# Tuning a minibinder against an ECF sigma factor

The surface covered by this 86-residue minibinder was mostly helical, with hydrophobic side chains near the target's C-terminus, a short loop and several charged residues. The target was the RNA polymerase sigma-24 subunit (ECF subfamily) from Bacteroidota, possibly a single domain of it. All structures and outcomes were computed, and none was measured in an experiment.

Target sequence: MATTALNDERLWQNLRLNEERAFSTLFERYYPQLLGYGNSLLSDPEKVKDCVQNVFMDVWRYRHALTDKVVVKTYLLSSLRKRIARLNEREHIFQKTTNLDAVEFSLNFSIEDQLIADEETAAKVQQLNRLINALPTRQKEALYLRYHQGLAVDQIAEILNINHQSVSNLLHRAILCLRKDWVGDLALLFLLLQIS

Starting binder: SPLLKKGLKELETRAEAIDNNEGESIEGSAEKIIAAARYAKGQNPSKEEKKNLLRLAKKFLKKLGDEDEEKAEELREIIKELEESL

Predicted structure:
Amino acid sequence: MATTALNDERLWQNLRLNEERAFSTLFERYYPQLLGYGNSLLSDPEKVKDCVQNVFMDVWRYRHALTDKVVVKTYLLSSLRKRIARLNEREHIFQKTTNLDAVEFSLNFSIEDQLIADEETAAKVQQLNRLINALPTRQKEALYLRYHQGLAVDQIAEILNINHQSVSNLLHRAILCLRKDWVGDLALLFLLLQIS
Amino acid sequence: SPLLKKGLKELETRAEAIDNNEGESIEGSAEKIIAAARYAKGQNPSKEEKKNLLRLAKKFLKKLGDEDEEKAEELREIIKELEESL
């Protein structure tokens, strides 16, 4: 699709130079993706919406102090994760929370109704949801960032604030757990991971 | 197959995101193409579906370059199989 005139690097530079249109373009480009990730991290949709809006408000407000070169998607997702972690810390009554480890992650696969009209397909989607929900929280989050957000291992490491090897281990462990309990065509497992 | 059709649509979206430099991983998109092609092999894909997979596989093999030789070899194998079946 050729509707986008500028890549993220150019938009980021223009944003730092007070161009409101660059900001609006980045907002429209990434708002849905941030909203999706936020909803996986926090169950209150209104609080998620507020957190996402505040991420973009801070980007605009402090645009002159922003780092010159970033992968914009990674920066925004990381900023959202940190904001939600701080929100969770303030709202817990009896538990001191570590920054990123305190963040809960839930993943709920949703596939279009026309695809699940087939009883066999619906059963496989339910199986995948059960297997993913049985994974440790950090494995679920790494899996989401890799397959749903399409991020590279280094980008995931930046968002989760852990090293590259730790991300690779999380993903490897997640895939091993899915493969161990998956009943059916392995190619179908990987396809479902990528279209959900 | 409805699942294969959905997979191909997602791959087109990912290809456009990469062309627009929207932070999409080339390695991750290569994984998606490999998964879609392997699933398609068991689904008796149409000639049009094979041509779409072939086009996408070639596109991402070129973009992948030298960054991941293991995935590049998988894409070359897939391309060879698709060309032979057409």
């Amino acid at each position: 699709m050729a509707t986008t005139a500028l890549n993220d690097e150019r938009l980021w530079q223009n944003l730092r130079l007070n161009e409101e249109r660059a900001f609006s373009t980045l907002f429209e480009r990434y708002y849905p993706q941030l909203l999706g990730y936020g909803n996986s991290l926090l169950s209150d949709p209104e609080k998620v919406k507020d957190c996402v809006q505040n991420v973009f408000m801070d980007v605009w407000r402090y645009r002159h102090a922003l780092t010159d070169k970033v992968v914009v998607k990674t920066y925004l997702l990381s900023s959202l994760r940190k904001r939600i972690a701080r929100l969770n810390e303030r709202e817990h009554i009896f538990q001191k929370t570590t920054n990123l480890d305190a963040v809960e992650f839930s993943l709920n696969f949703s596939i279009e109704d026309q695809l699940i009209a087939d009883e066999e397909t619906a059963a496989k989607v339910q199986q995948l949801n059960r297997l993913i929900n049985a994974l440790p929280t950090r494995q679920k989050e790494a899996l989401y960032l890799r397959y749903h957000q399409g991020l590279a291992v280094d980008q995931i490491a930046e968002i989760l604030n852990i090293n590259h090897q730790s991300v690779s281990n999380l993903l490897h462990r997640a895939i091993l757990c899915l493969r161990k309990d998956w009943v059916g065509d392995l190619a179908l497992l990987f396809l479902l991971l990528q279209i959900s | 197959s409805p699942l294969l059709k959905k997979g191909l649509k997602e791959l087109e979206t990912r290809a456009e995101a990469i062309d627009n430099n929207e932070g999409e991983s080339i390695e991750g998109s290569a994984e998606k193409i490999i998964a879609a092609a392997r699933y398609a092999k068991g689904q008796n894909p149409s000639k049009e579906e094979k041509k779409n997979l072939l086009r996408l596989a070639k596109k991402f093999l070129k973009k992948l370059g030298d960054e991941d030789e293991e995935k590049a070899e998988e894409l070359r194998e897939i391309i060879k199989e698709l060309e032979e079946s057409l």

The binder met this surface with two helices and the loop between them. Each design was built on the best one so far, called the working design, and compared with it. Target residues are labelled as such; all others belong to the binder.

## Helix 1, the loop and helix 2

The R14Y form of the binder was predicted to grip the target less tightly. In helix 1, R14 had hydrogen-bonded to the backbone of target H148, despite lying near the positive target K73. With tyrosine, the binder could not be placed reliably, perhaps because the site needed arginine's long, flexible hydrogen-bond donor.

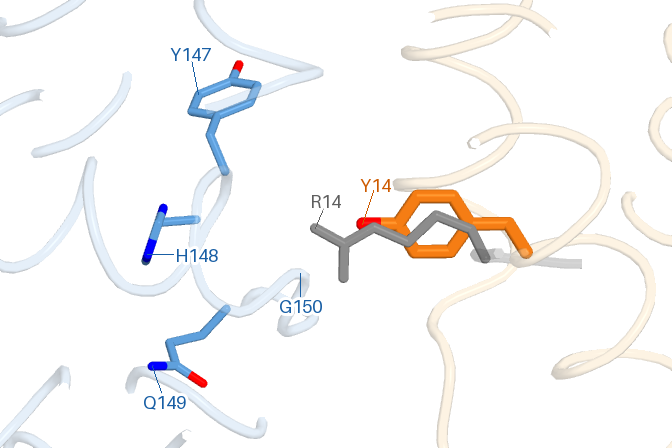
R14Y near target Y147, H148 and Q149, with the old side chain gray, the new one orange and target residues blue. Only one of the repeated predictions is pictured each time, with dashes for its possible hydrogen bonds; only those that persist from model to model count as bonds in the text.

S25K was computed to be unfavorable. In the loop, S25 had made a backbone-to-backbone hydrogen bond with target G150 and nestled against target L151 and A152. Lysine left no dependable model of the complex, suggesting that this niche suited a small, neutral residue.

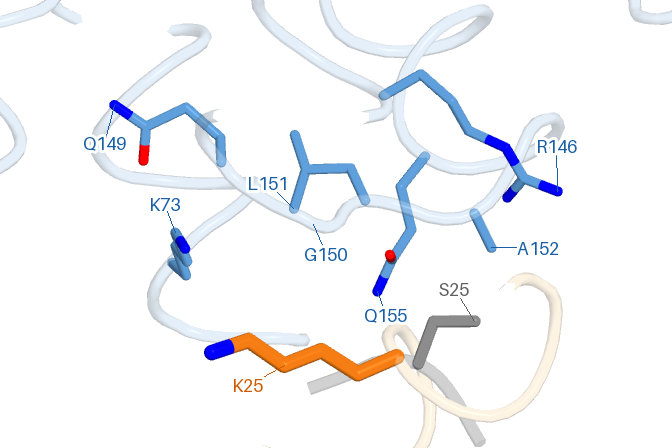
S25K near target G150, L151 and A152.

Modelled binding after K32A improved greatly. In helix 2, K32 had hydrogen-bonded to the backbone of target Y147 and rested against target Q194. Alanine kept only the latter contact, while R14 gained a hydrogen bond to target Q194 and Y39 lost its packing with target A187. Removing the long lysine may have let R14 settle better. K32A entered the working design.

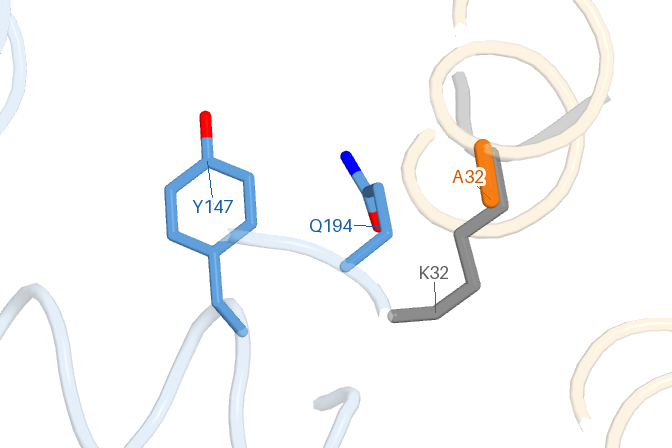
K32A beside target Y147 and Q194.

The binder with N21D was expected to bind about as avidly as the working design. This loop residue only grazed target N7 and D8, and aspartate added an equally faint contact with target E9. Although Y39 regained target A187, the mutation was not adopted here.

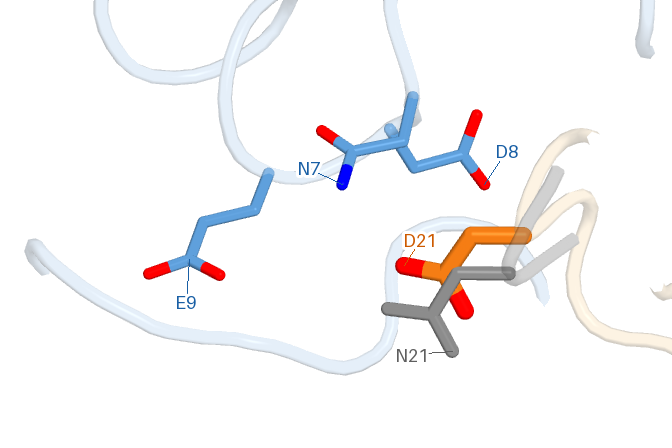
N21D beside target N7, D8 and E9.

With R14H included, the binder was predicted to underperform the working design. Arginine had hydrogen-bonded to both the backbone and side chain of target Q194, which histidine scarcely reached. S25 also lost a hydrogen bond to target R146 and contact with target L151. Like tyrosine, histidine apparently could not replace arginine's reach and multiple donors.

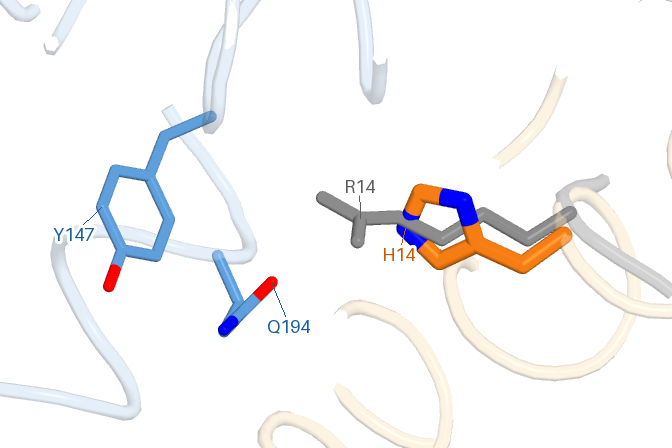
R14H beside target Y147 and Q194.

Next came E31Q, and predicted affinity worsened. In helix 2, E31 had formed a salt bridge with target R146 and a hydrogen bond to target Y147. Glutamine made neither, and a new salt bridge between E24 and target K73 did not compensate. Because glutamine is about the size of glutamate, the missing charge was the likely cause.

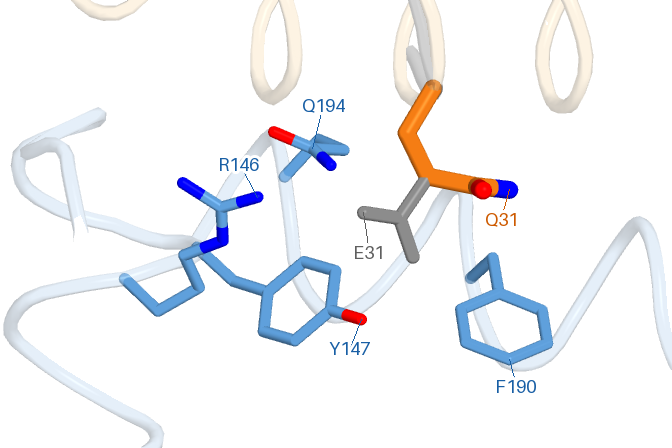
E31Q near target R146, Y147 and Q194.

## Around the junction of helix 1 and the loop

The E22G form was predicted to grip about as tightly as the working design and was set aside. Glycine gave up packing and a salt bridge with target R29, plus a backbone hydrogen bond to target Y30, and merely brushed target V71. S25 lost contact with target L151, but E24 gained a salt bridge to target K73, possibly offsetting the losses.

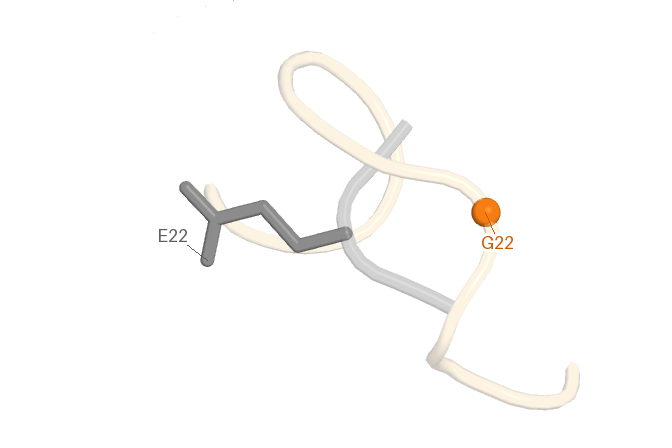
E22G, with the old binder laid onto the new pose.

N21L+E22Y was computed to be strongly unfavorable. Leucine packed against target N7, while tyrosine kept the contacts with target R29 and Y30 except for the salt bridge. S25 lost its hydrogen bond to target R146. Since E22G had shed the same salt bridge harmlessly, that loss alone seemed insufficient, and neither mutation could be singled out.

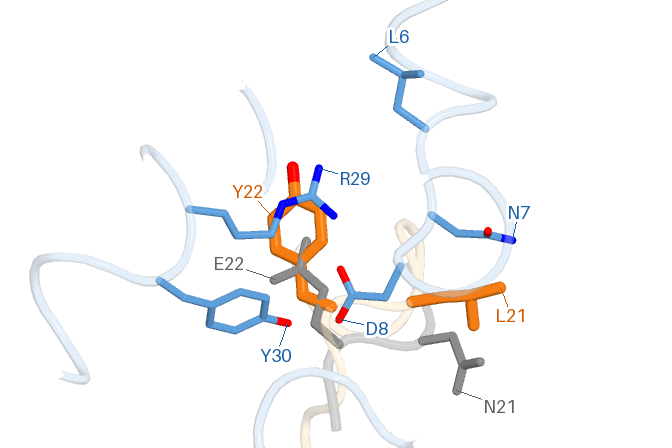
N21L+E22Y near target N7, R29 and Y30.

Modelled binding after N20A was reduced. At the end of helix 1, N20 had only skimmed target L6, N7 and D8. Alanine gained a backbone-to-backbone hydrogen bond with target D8, and Y39 regained target A187. These contacts did not explain the decline.

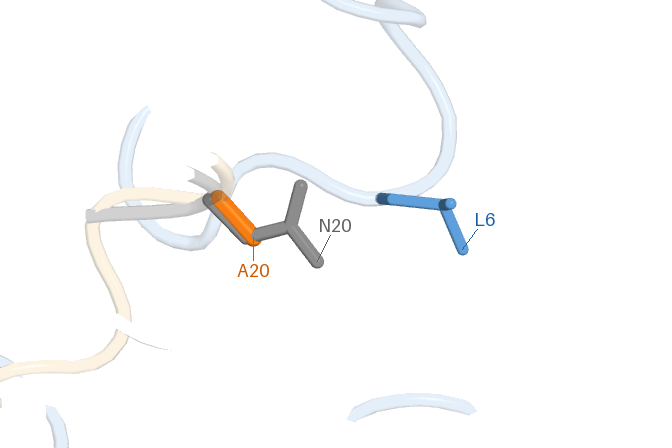
N20A beside target L6.

The binder with E10V+N21D was expected to bind more avidly than the working design. In helix 1, valine packed against target I195, which glutamate had hardly touched, while D21 sat near the like-charged target E9. N21D alone had been neutral, so the hydrophobic valine probably supplied the gain, though it was never tested alone. Both mutations were carried forward.

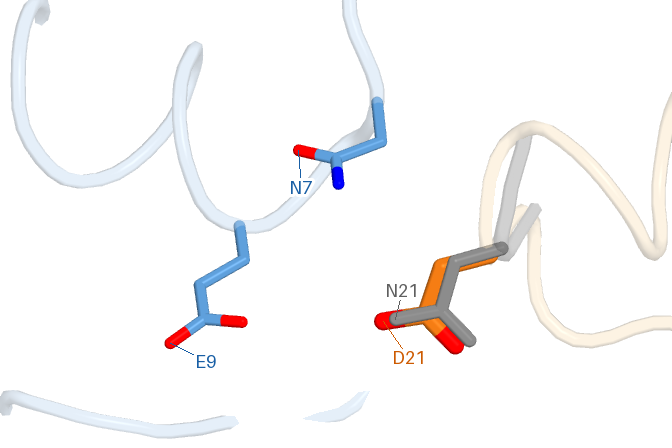
N21D beside target N7 and E9.

## The helical faces and their edges

With L3D+A32E included, the binder was predicted to fall far short of the working design. L3 in helix 1 had lain against target L191 and L192, and A32 against target Q194. Afterwards no trustworthy arrangement of the complex emerged. Burying carboxylates along this largely hydrophobic helix was probably costly, though their separate effects were unknown.

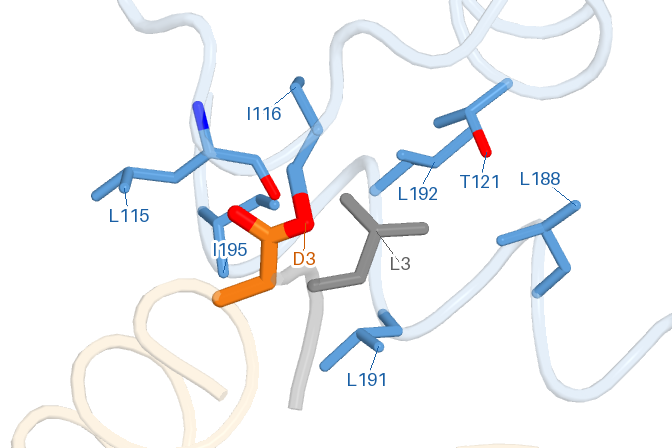
L3D among target T121, L191, L192 and I195.

Next came N20Q+E31M, and predicted affinity worsened sharply. Glutamine lost the backbone hydrogen bond that N20 by then made with target D8. Methionine lay against target R146 and Y147 but could not form the salt bridge. This fitted a need for charge at position 31, although either mutation could have contributed.

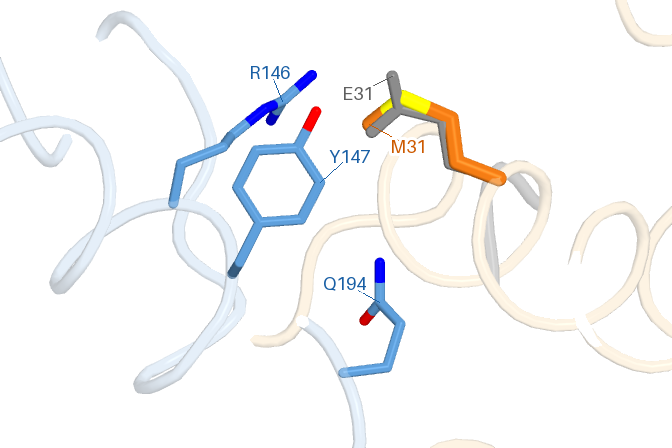
E31M near target R146, Y147 and Q194.

The N20G+D21F form was predicted to grip far less tightly. Glycine lost the backbone hydrogen bond to target D8. Phenylalanine removed the like-charge pairing with target E9 and leaned on target R29, while E22 lost its own packing there. Added flexibility beside a bulky ring may have unsettled the start of the loop.

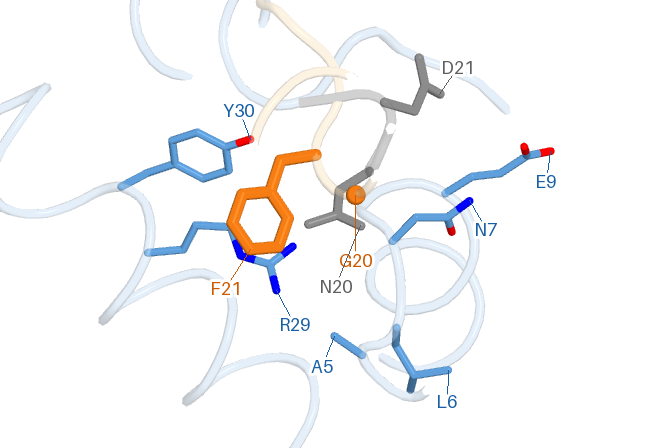
N20G+D21F near target N7, E9 and R29.

E24I+A36G had essentially no computed effect and was not retained. In the loop, isoleucine lay against target G150 as glutamate had, and position 36 in helix 2 stayed at the fringe of target L191. R14 lost its hydrogen bond to the backbone of target Q194, and S25 its packing with target L151, without evident net cost.

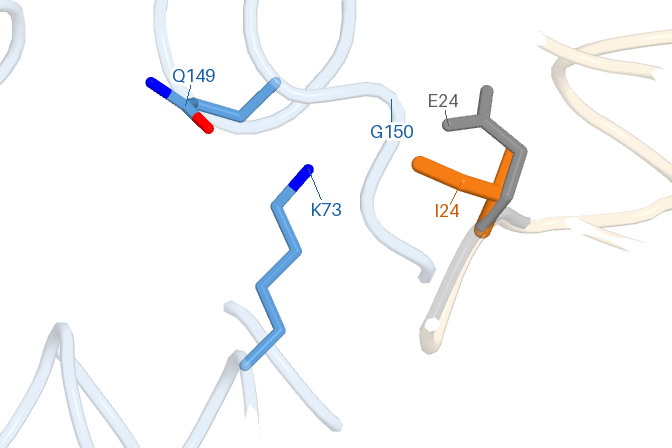
E24I near target K73, Q149 and G150.

Modelled binding after K6M+E31F was greatly reduced. In helix 1, methionine kept lysine's packing with target L115 and I195, but the salt bridge to target E112 became a simple contact. Phenylalanine traded the salt bridge to target R146 for packing with target Y147 and F190. Hydrophobic contact apparently could not replace the two charge pairs.

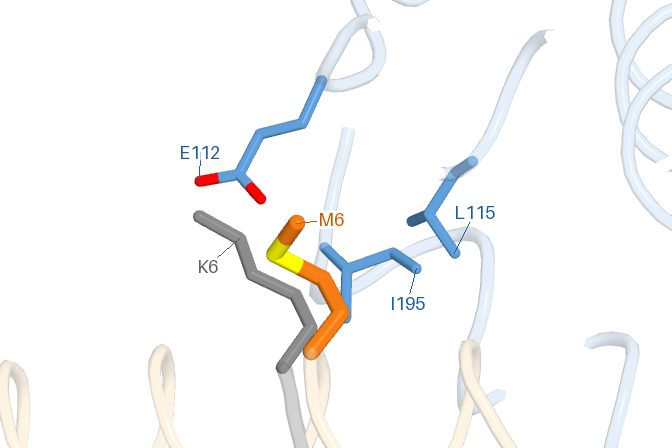
K6M beside target E112, L115 and I195.

## Facing the target's short loop and C-terminal helix

The binder with S25D+A32F was expected to bind less avidly than the working design. Aspartate turned serine's hydrogen bond with target R146 into a salt bridge but lost target G150 and L151. Phenylalanine spread beyond target Q194 onto target L191 and I195. Meanwhile V10 lost target I195, and R14 and N20 lost hydrogen bonds to the target backbone. The larger side chains may have displaced their neighbors.

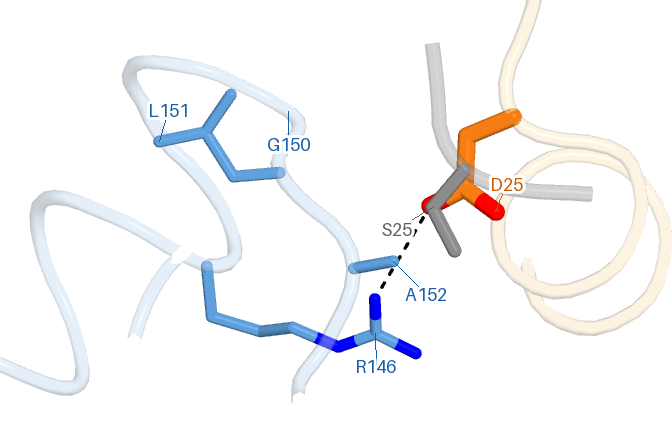
S25D near target R146, G150, L151 and A152.

With G7A included, the binder was predicted to track the working design closely. In helix 1, glycine had only grazed target L191 and I195. Alanine packed against target L191, but R14 lost a hydrogen bond to the backbone of target Y147, perhaps cancelling the benefit. The working design stayed unchanged.

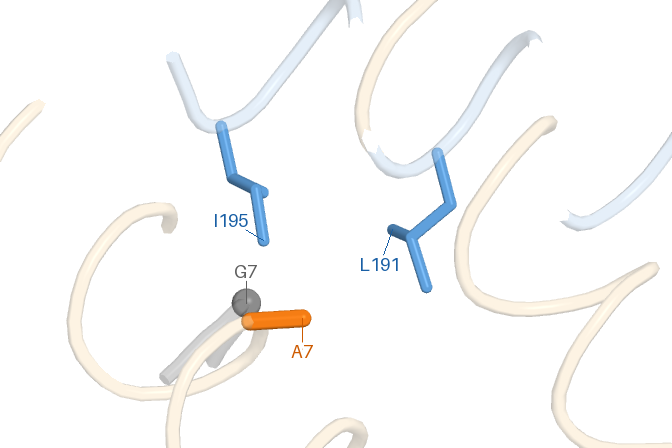
G7A beside target L191 and I195.

Next came G7A+E24I, and predicted affinity improved. Position 7 remained in light contact with target L191 and I195, and position 24 still rested on target G150, so the contacts offered no explanation. G7A alone had been neutral, as had E24I alongside A36G, so the gain could be credited only to the pair. Both were kept.

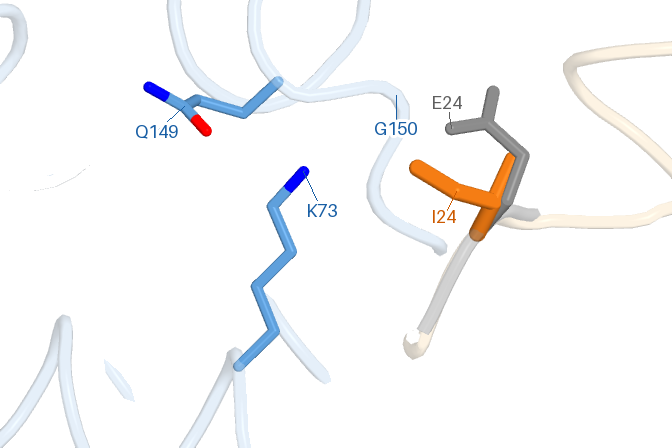
E24I, made together with G7A, near target K73, Q149 and G150.

## The whole interface

The best design carried G7A+E10V+N21D+E24I+K32A. Its interface was modelled with confidence, and it was predicted to bind far better than the starting binder.

Final binder: SPLLKKALKVLETRAEAIDNDEGISIEGSAEAIIAAARYAKGQNPSKEEKKNLLRLAKKFLKKLGDEDEEKAEELREIIKELEESL

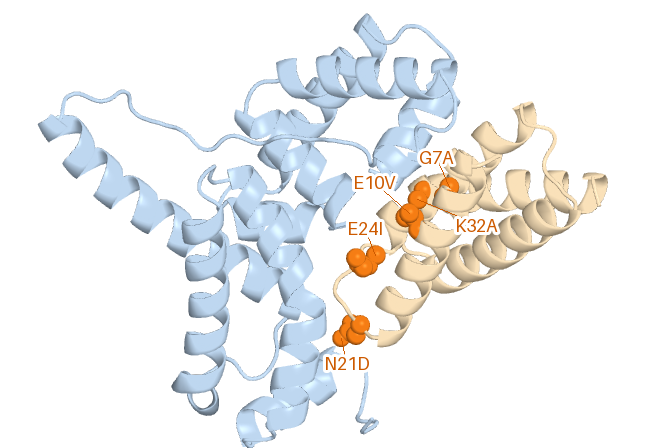
The final complex, with the target pale blue, the binder pale orange and the mutated side chains as orange spheres.

The predictions favored three polar anchors: arginine at 14 to reach target Y147 and Q194, serine at 25 against target G150 to A152, and glutamate at 31 opposite target R146. Along the target's C-terminal helix, they favored a small alanine at 32 amid packing from L3, K6, V10, A35 and Y39, although the last two were never varied. Alanine at 7 and isoleucine at 24 were favored as a pair, and asparagine was preferred at 20. Position 21 tolerated aspartate and position 22 glycine.

The predictions argued against rings at 14, lysine at 25 or 32, and loss of the charge at 31. On the less direct evidence of paired mutations, they also disfavored acidic residues at 3 and 32 and bulky hydrophobic ones at 21 and 22.